Engineer: The target is a redoxin domain-containing protein from Bradyrhizobium: MLQNNDVFPALIFARVSGGEIHLPADLAGWFGVVLFHRGSWCPYCNAQLAAFARAADKFAAEGIKVVSVSVDDREKSEMLVEQHKLGFPVAYGANARAVSAVTGAFVNDDPVCLQATGFILNPEGRVVTAVYSTRAIGRLMPDDVLGFVRHLKSLVRK

The starting minibinder is: MKEKLIKKIRELIKRLKNGEVPKSIKIYDEDGKLILYFRSLPEEDFRKMFINILKEVIKEIEQ

Modelled complex:
């Protein structure tokens, strides 16, 4: 599992909108939220992603970028983007076991998927929050991320 | 079985509200399998986030 202040591991994913997502590099200079989710079939994952989409203006104001990752194929991931109007980068076709090996995220065996996992990264790409779940819930939500980032900023100003 | 786990999680929520500052939180099911592992920096600043996540875990168990 990733420890506090670890540099988030270098990972490359295919991006739904085209090209690649490079973590943590694409989040550098921003607070980053990395969401591993179980896939479009999971109601809790749908609810989480929809909540993050609704927080887009608040996240932009606080300098927070979001990336989501799942094993879903491109078609399922495109449908998820359209359903919830996801404005943040969405990765598709992730190798659950390869991602687990470098991040410590849990894997479900049937269906094979990443379990719910959330990270908050500082602008240098270091882990400052990690939530590991072996199930559908127990995950980061936007208001907790906003409160966390605002608090961290207040400590730097003082 | 469910009632015992929920009671333990509620007791943990009370301890967090009363000022405990753990470095991490681990929750196990009745079979000893890990459900949730959560940690944050700075550890003292995020009891509210821990409490919110624990409340969601209770909701899942009750369903």
């Amino acid at each position: 599992m990733l420890q506090n202040n670890d540099v988030f591991p270098a990972l490359i994913f295919a991006r739904v909108s085209g090209g690649e997502i490079h973590l943590p590099a694409d989040l550098a200079g921003w607070f980053g939220v990395v969401l591993f989710h179980r896939g479009s079939w999971c109601p809790y994952c749908n609810a989480q992603l929809a909540a993050f989409a609704r927080a887009a203006d608040k996240f932009a104001a606080e300098g927070i970028k979001v990336v989501s990752v799942s094993v879903d194929d491109r078609e399922k991931s495109e449908m998820l983007v359209e359903q919830h109007k996801l404005g943040f980068p969405v990765a598709y076709g992730a190798n659950a076991r390869a991602v687990s090996a470098v991040t410590g995220a849990f894997v479900n065996d049937d269906p094979v998927c990443l379990q719910a996992t959330g990270f908050i990264l500082n602008p240098e790409g270091r882990v400052v929050t990690a939530v590991y779940s072996t199930r559908a819930i127990g995950r980061l939500m936007p208001d907790d991320v906003l409160g966390f980032v605002r608090h961290l900023k207040s400590l730097v100003r003082k | 079985m469910k009632e015992k786990l929920i009671k333990k999680i509620r007791e943990l929520i009370k301890r967090l509200k009363n000022g405990e500052v753990p470095k991490s939180i681990k929750i196990y099911d009745e079979d000893g399998k890990l459900i949730l592992y959560f940690r944050s920096l700075p550890e003292e600043d995020f009891r509210k986030m821990f409490i919110n996540i624990l409340k969601e875990v209770i909701k899942e168990i009750e369903q």

Analyst: Every structure and binding outcome here is predicted by computation rather than measured.

Engineer: In the first trial, the binder substitution E60→Q would impair recognition of the target. True?

Analyst: Not true; predicted recognition improves. This second-helix position keeps its contact with target I137 and adds Y44, so a neutral amide may suit that patch better than a carboxylate. This becomes the working design.

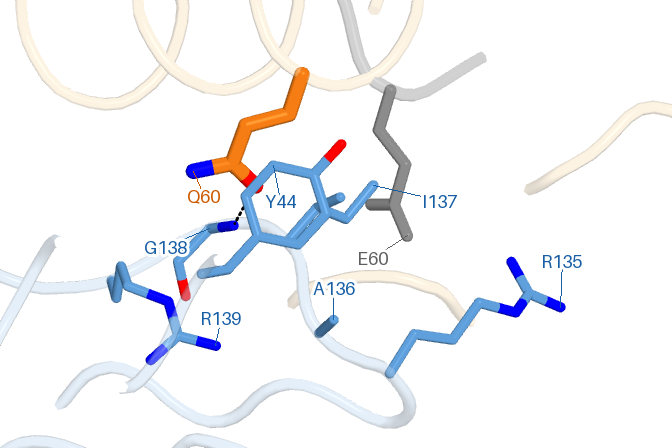
E60→Q, with the old side chain gray, the new orange, and target Y44, I137 and G138 blue. In every panel, a dashed line is a polar contact in that particular model; some don't hold up in repeat predictions, and the text doesn't count them.

Engineer: How does E56→Q change affinity?

Analyst: It raises predicted affinity greatly, and is kept. Glutamate at this helix position has no steady partner, whereas glutamine rests against target G138 and R139 and hydrogen-bonds to their backbone. Its amide can donate hydrogen bonds, unlike a carboxylate, which likely explains the gain.

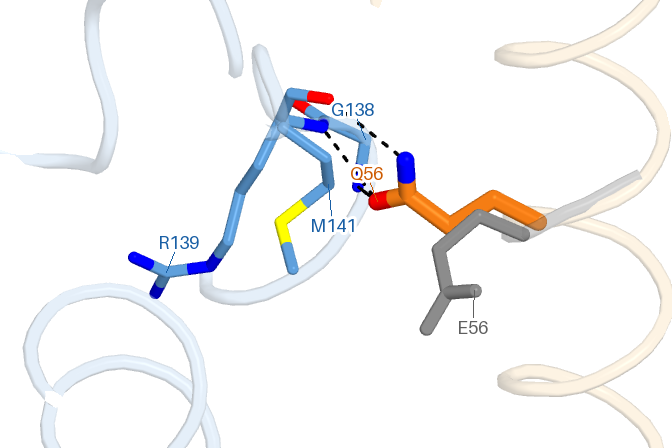
E56→Q beside target G138, R139 and M141.

Engineer: Do R39→Q and D45→Q together weaken or strengthen binding?

Analyst: They weaken it in the prediction, so neither is adopted. On the binder's second strand, position 39 loses hydrogen bonds to the backbone of target L2 and A130, while helix position 45 still touches target H151. Looser strand pairing may contribute, but neither substitution is isolated.

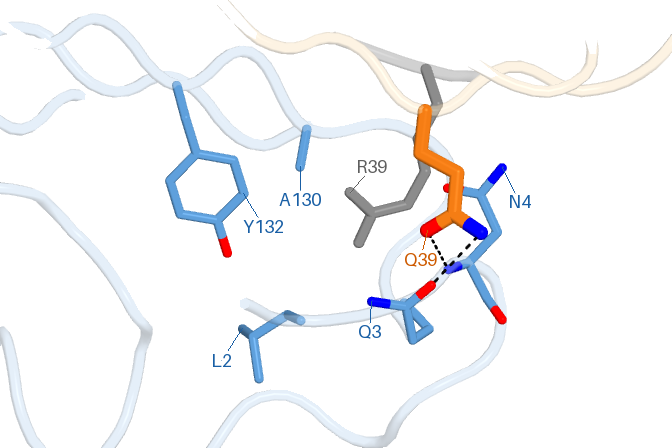
R39→Q with target L2, Q3, N4 and A130.

Engineer: F38→Q with F46→W would impair recognition. True?

Analyst: True, modelled recognition suffers, and the pair is dropped. Strand position 38 still meets target V131, though with a polar group against a nonpolar one. In the helix, F46 lies against target F148, H151 and L152, whereas the bulkier tryptophan finds no steady contact. Either could be responsible.

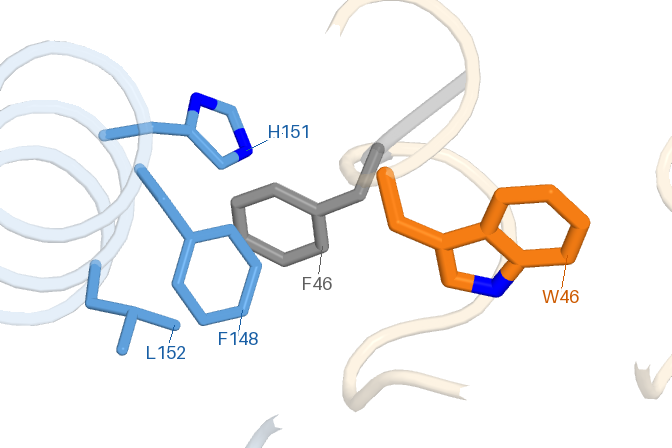
F46→W with target F148, H151 and L152.

Engineer: How does S40→G change affinity?

Analyst: It lowers predicted affinity, so serine stays. At the strand's end, serine hydrogen-bonds to target T129 and the V128 backbone. Glycine offers only a backbone bond to target N4, suggesting that the hydroxyl is useful in this setting.

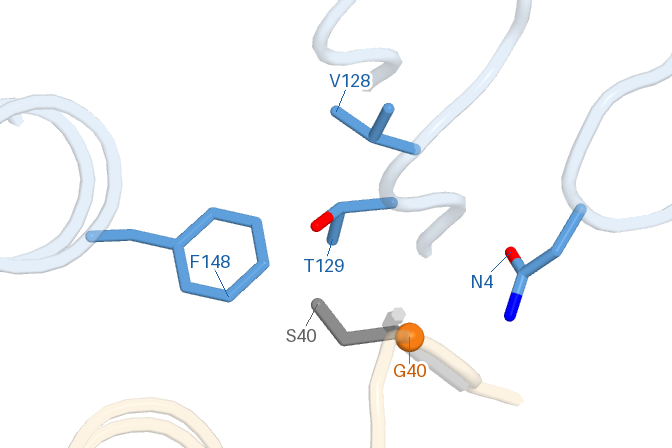
S40→G near target N4, V128 and T129.

Engineer: Do F38→M, R39→Q and F46→S weaken or strengthen binding?

Analyst: They strengthen predicted binding, and all three enter the working design. M38 retains target V131, and Q39 this time preserves the backbone pairing with target A130. Little S46 only grazes target F148, but binder L41 now reaches target F148 and L152, and binder E43 hydrogen-bonds to target H151. Removing the ring may let that loop settle closer, though the credit belongs to the combination.

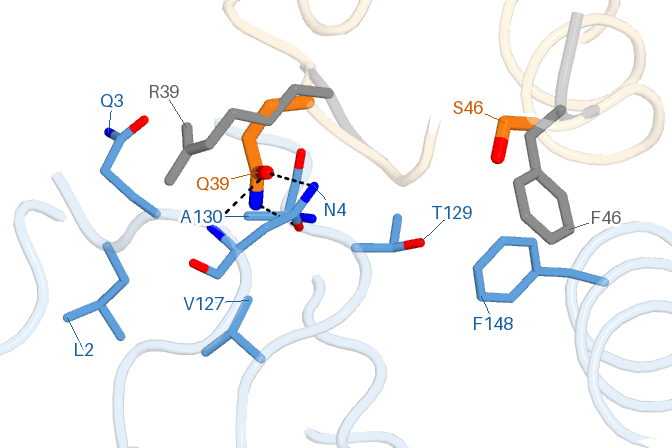
R39→Q and F46→S with target Q3, N4, A130 and F148.

Engineer: Y37→L, D45→F and V57→F would impair recognition. True?

Analyst: True, according to the prediction, so none is kept. Strand position 37 retains target M1 and Y132, but leucine loses tyrosine's hydrogen bond to target Q3. In the helix, F45 adds target D144 and F57 adds target R135. Both new partners are charged, so the extra hydrophobic surface may earn little.

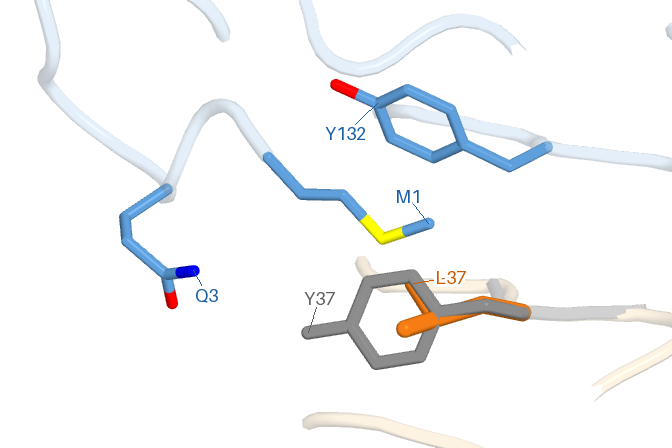
Y37→L beside target M1, Q3 and Y132.

Engineer: How do S46→K and Q60→L change affinity?

Analyst: Expected affinity falls, and the working design stands. Position 46 still only brushes target F148, and position 60 still meets target Y44 and I137. However, binder L41 loses target F148 and L152, perhaps because the long lysine nearby disturbs its packing.

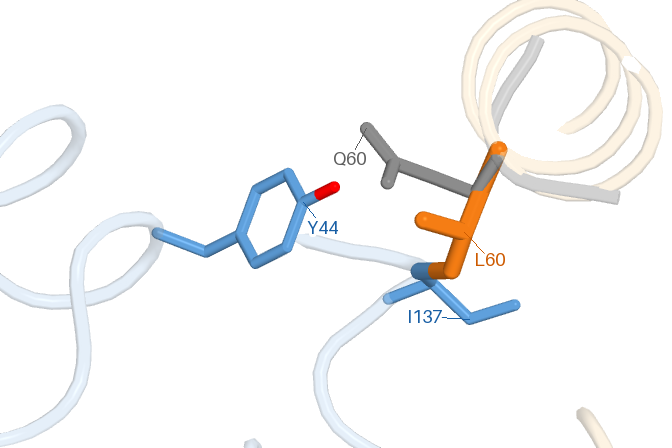
Q60→L beside target Y44 and I137.

Engineer: Does M38→F alone weaken or strengthen binding?

Analyst: It weakens computed binding, so methionine stays. Phenylalanine keeps target V131 and even adds T129, so the contacts don't explain the loss. A flexible side chain may simply fit here more comfortably than a rigid ring.

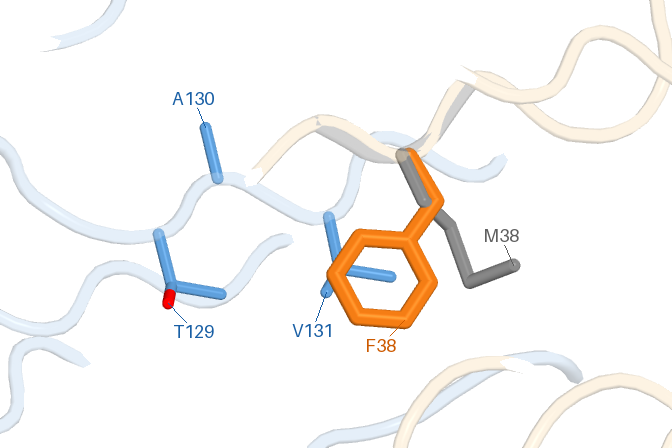
M38→F with target T129, A130 and V131.

Engineer: I35→S would impair recognition. True?

Analyst: Not true; predicted recognition stays about level, and the working design retains isoleucine. This strand position hydrogen-bonds to target T134 through its own backbone, which serine supplies too. That probably explains the tolerance.

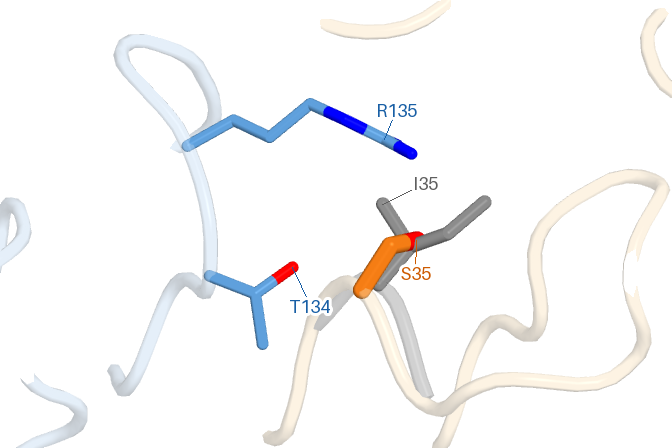
I35→S beside target T134 and R135.

Engineer: How do I35→H, M38→F and K48→Y change affinity?

Analyst: They lower predicted affinity sharply and are discarded. H35 keeps the bonds to target T134 and adds contact with R135, F38 still meets target V131, and helix position 48 loses its faint touch on target D144. Meanwhile, binder L41 loses target F148 and L152, and binder E43 loses its bond to target H151. Those loop losses may compound the cost of F38.

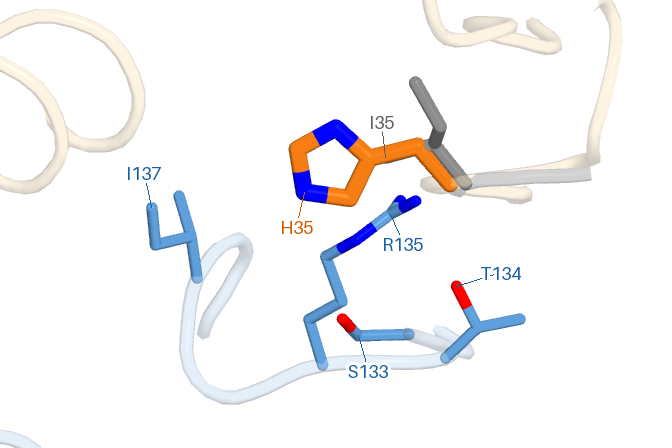
I35→H with target S133, T134, R135 and I137.

Engineer: Do I35→S, M49→E and N52→H weaken or strengthen binding?

Analyst: They weaken modelled binding greatly, so none carries forward. From the helix, M49 lies against target T129, L140, D144 and F148; glutamate keeps only F148 and adds H151. Binder S40 also loses its bonds to target V128 and T129. H52 still bonds to target D144, and S35 is tolerated alone, so I suspect the new charge in a largely nonpolar site beside an aspartate, though it isn't isolated.

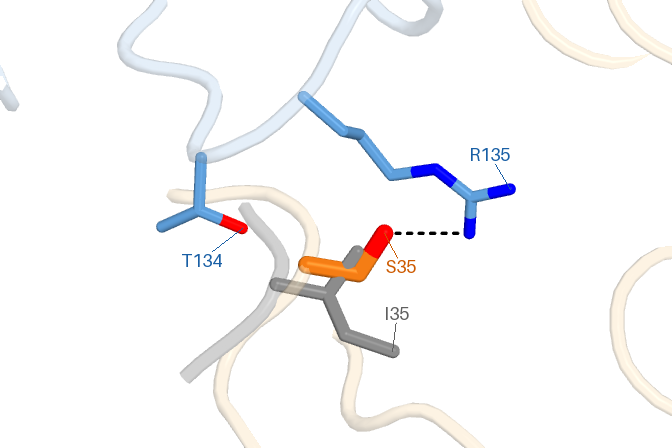
I35→S with target T134 and R135.

Engineer: Y37→I with M38→Y would impair recognition. True?

Analyst: True, predicted recognition declines, and both are dropped. I37 gains target F106 but loses the bond to Q3. Y38 still touches target V131, while binder Q39 loses target N4 and binder L41 loses target F148. A ring at 38 may again fit awkwardly.

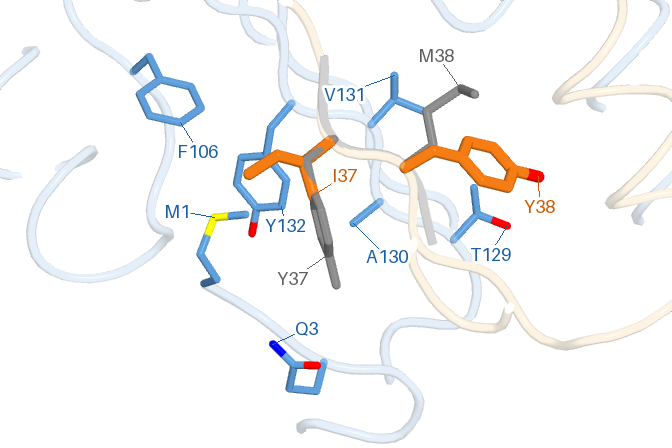
Y37→I and M38→Y with target M1, Q3, F106, V131 and Y132.

Engineer: How do D45→Q and E62→K change affinity?

Analyst: They raise expected affinity, and both join the working design. Position 45 keeps target G147, F148 and H151, and helix position 62 has no steady contact before or after. Binder Q56 gains packing against target G138 and R139. A less negative helix might help, but D45→Q also appears in an earlier losing pair, so its own contribution is uncertain.

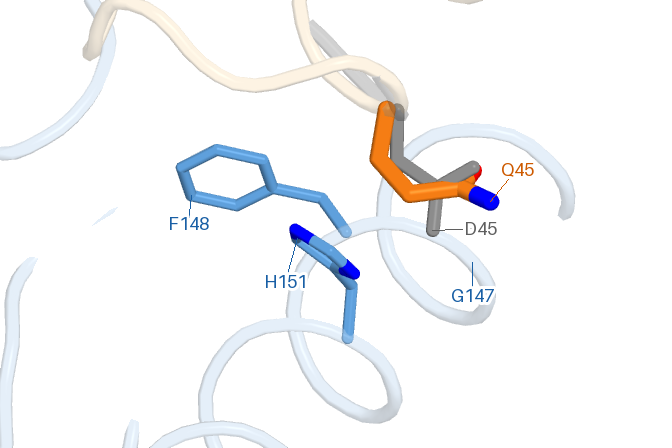
D45→Q beside target G147, F148 and H151.

Engineer: Do the binder substitutions M1→G, S40→G and L41→P weaken or strengthen binding?

Analyst: Neither; predicted binding is about steady, and they aren't adopted. Position 1 has no lasting contact either way. G40 loses serine's hydrogen bonds, and P41 keeps target N4 and F148 but loses V128 and L152. Since S40→G alone is unfavorable, proline's rigidity or new bonds from binder Y37 and Q39 to target Q3 and T129 may compensate.

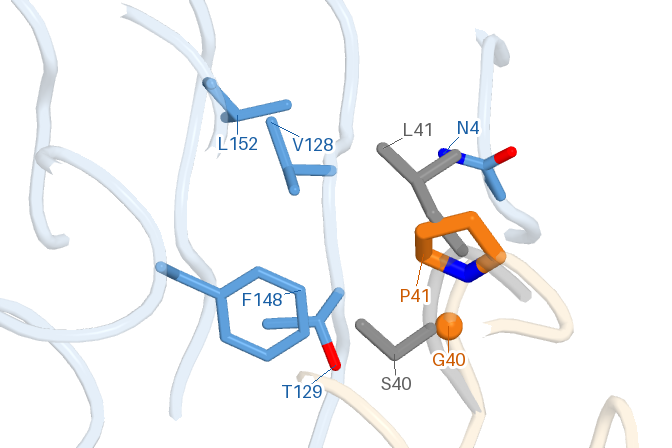
S40→G and L41→P with target N4, V128, T129, F148 and L152.

Engineer: L36→R with N52→E would impair recognition. True?

Analyst: True, and the predicted loss is large, so both are rejected. On the strand, R36 loses target G138 and sits near the positive target R135. In the helix, E52 gives up asparagine's hydrogen bond to the negative target D144. Like-charge repulsion is plausible at both sites.

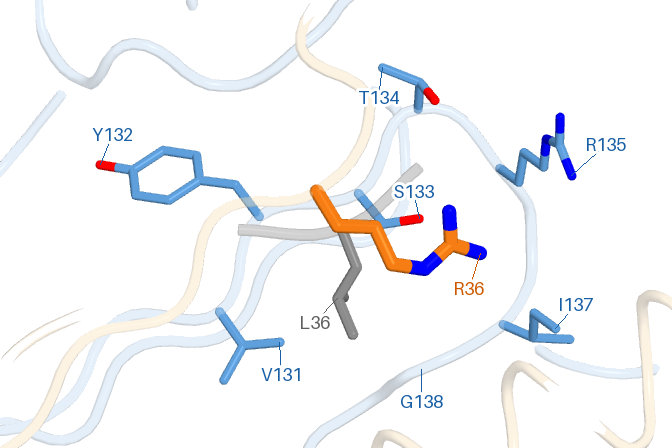
L36→R near target S133, R135 and G138.

Engineer: How do K33→N and L41→P change affinity?

Analyst: Computed affinity is roughly unchanged, so the working design stands. Loop position 33 has no steady partner in either form. P41 holds target N4, V128 and F148 but loses L152, and binder S40 loses bonds to target N4 and V128. The contacts don't explain why this costs so little.

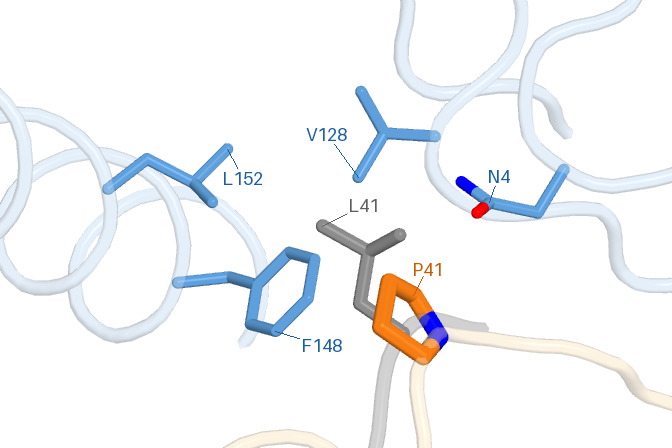
L41→P beside target N4, V128, F148 and L152.

Engineer: Which design is best overall?

Analyst: The one carrying F38→M, R39→Q, D45→Q, F46→S, E56→Q, E60→Q and E62→K. It is predicted to bind far better than the start, with a confidently modelled interface: MKEKLIKKIRELIKRLKNGEVPKSIKIYDEDGKLILYMQSLPEEQSRKMFINILKQVIKQIKQ

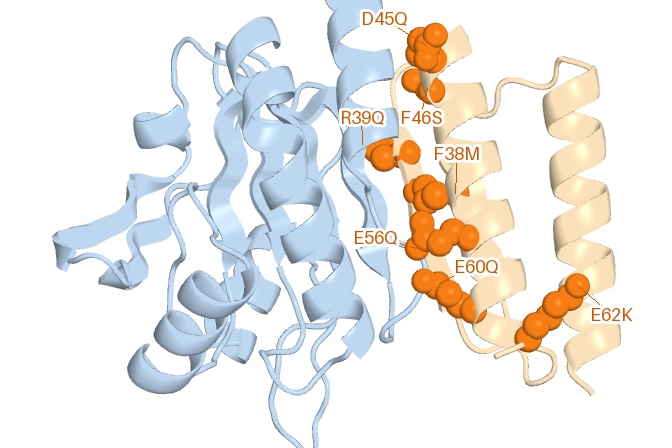
The final complex, with the target pale blue, the binder pale orange and the changed side chains as orange spheres.

Engineer: What does this target want from a binder?

Analyst: The predictions favor a strand whose backbone, at binder positions 35, 37 and 39, pairs with target T134, Y132 and A130. Position 35 tolerates serine, while 38 prefers methionine to phenylalanine against target V131. The best design also keeps leucine at 36, tyrosine at 37, a hydroxyl at 40 for target V128 and T129, and a salt bridge from binder D29 to target R135.

Around target F148, they favor nonpolar side chains at binder 41 and 49, with small S46 nearby as part of a combination. Along the helix, they favor neutral amides: N52 for target D144, Q60 for target Y44 and I137, and especially Q56 for the backbone of target G138 and R139.

They disfavor glutamate at binder 56 or 60, and glycine alone at 40. On the less certain evidence of combined substitutions, they also argue against acids at 49 and 52, arginine at 36, and tryptophan or lysine at 46.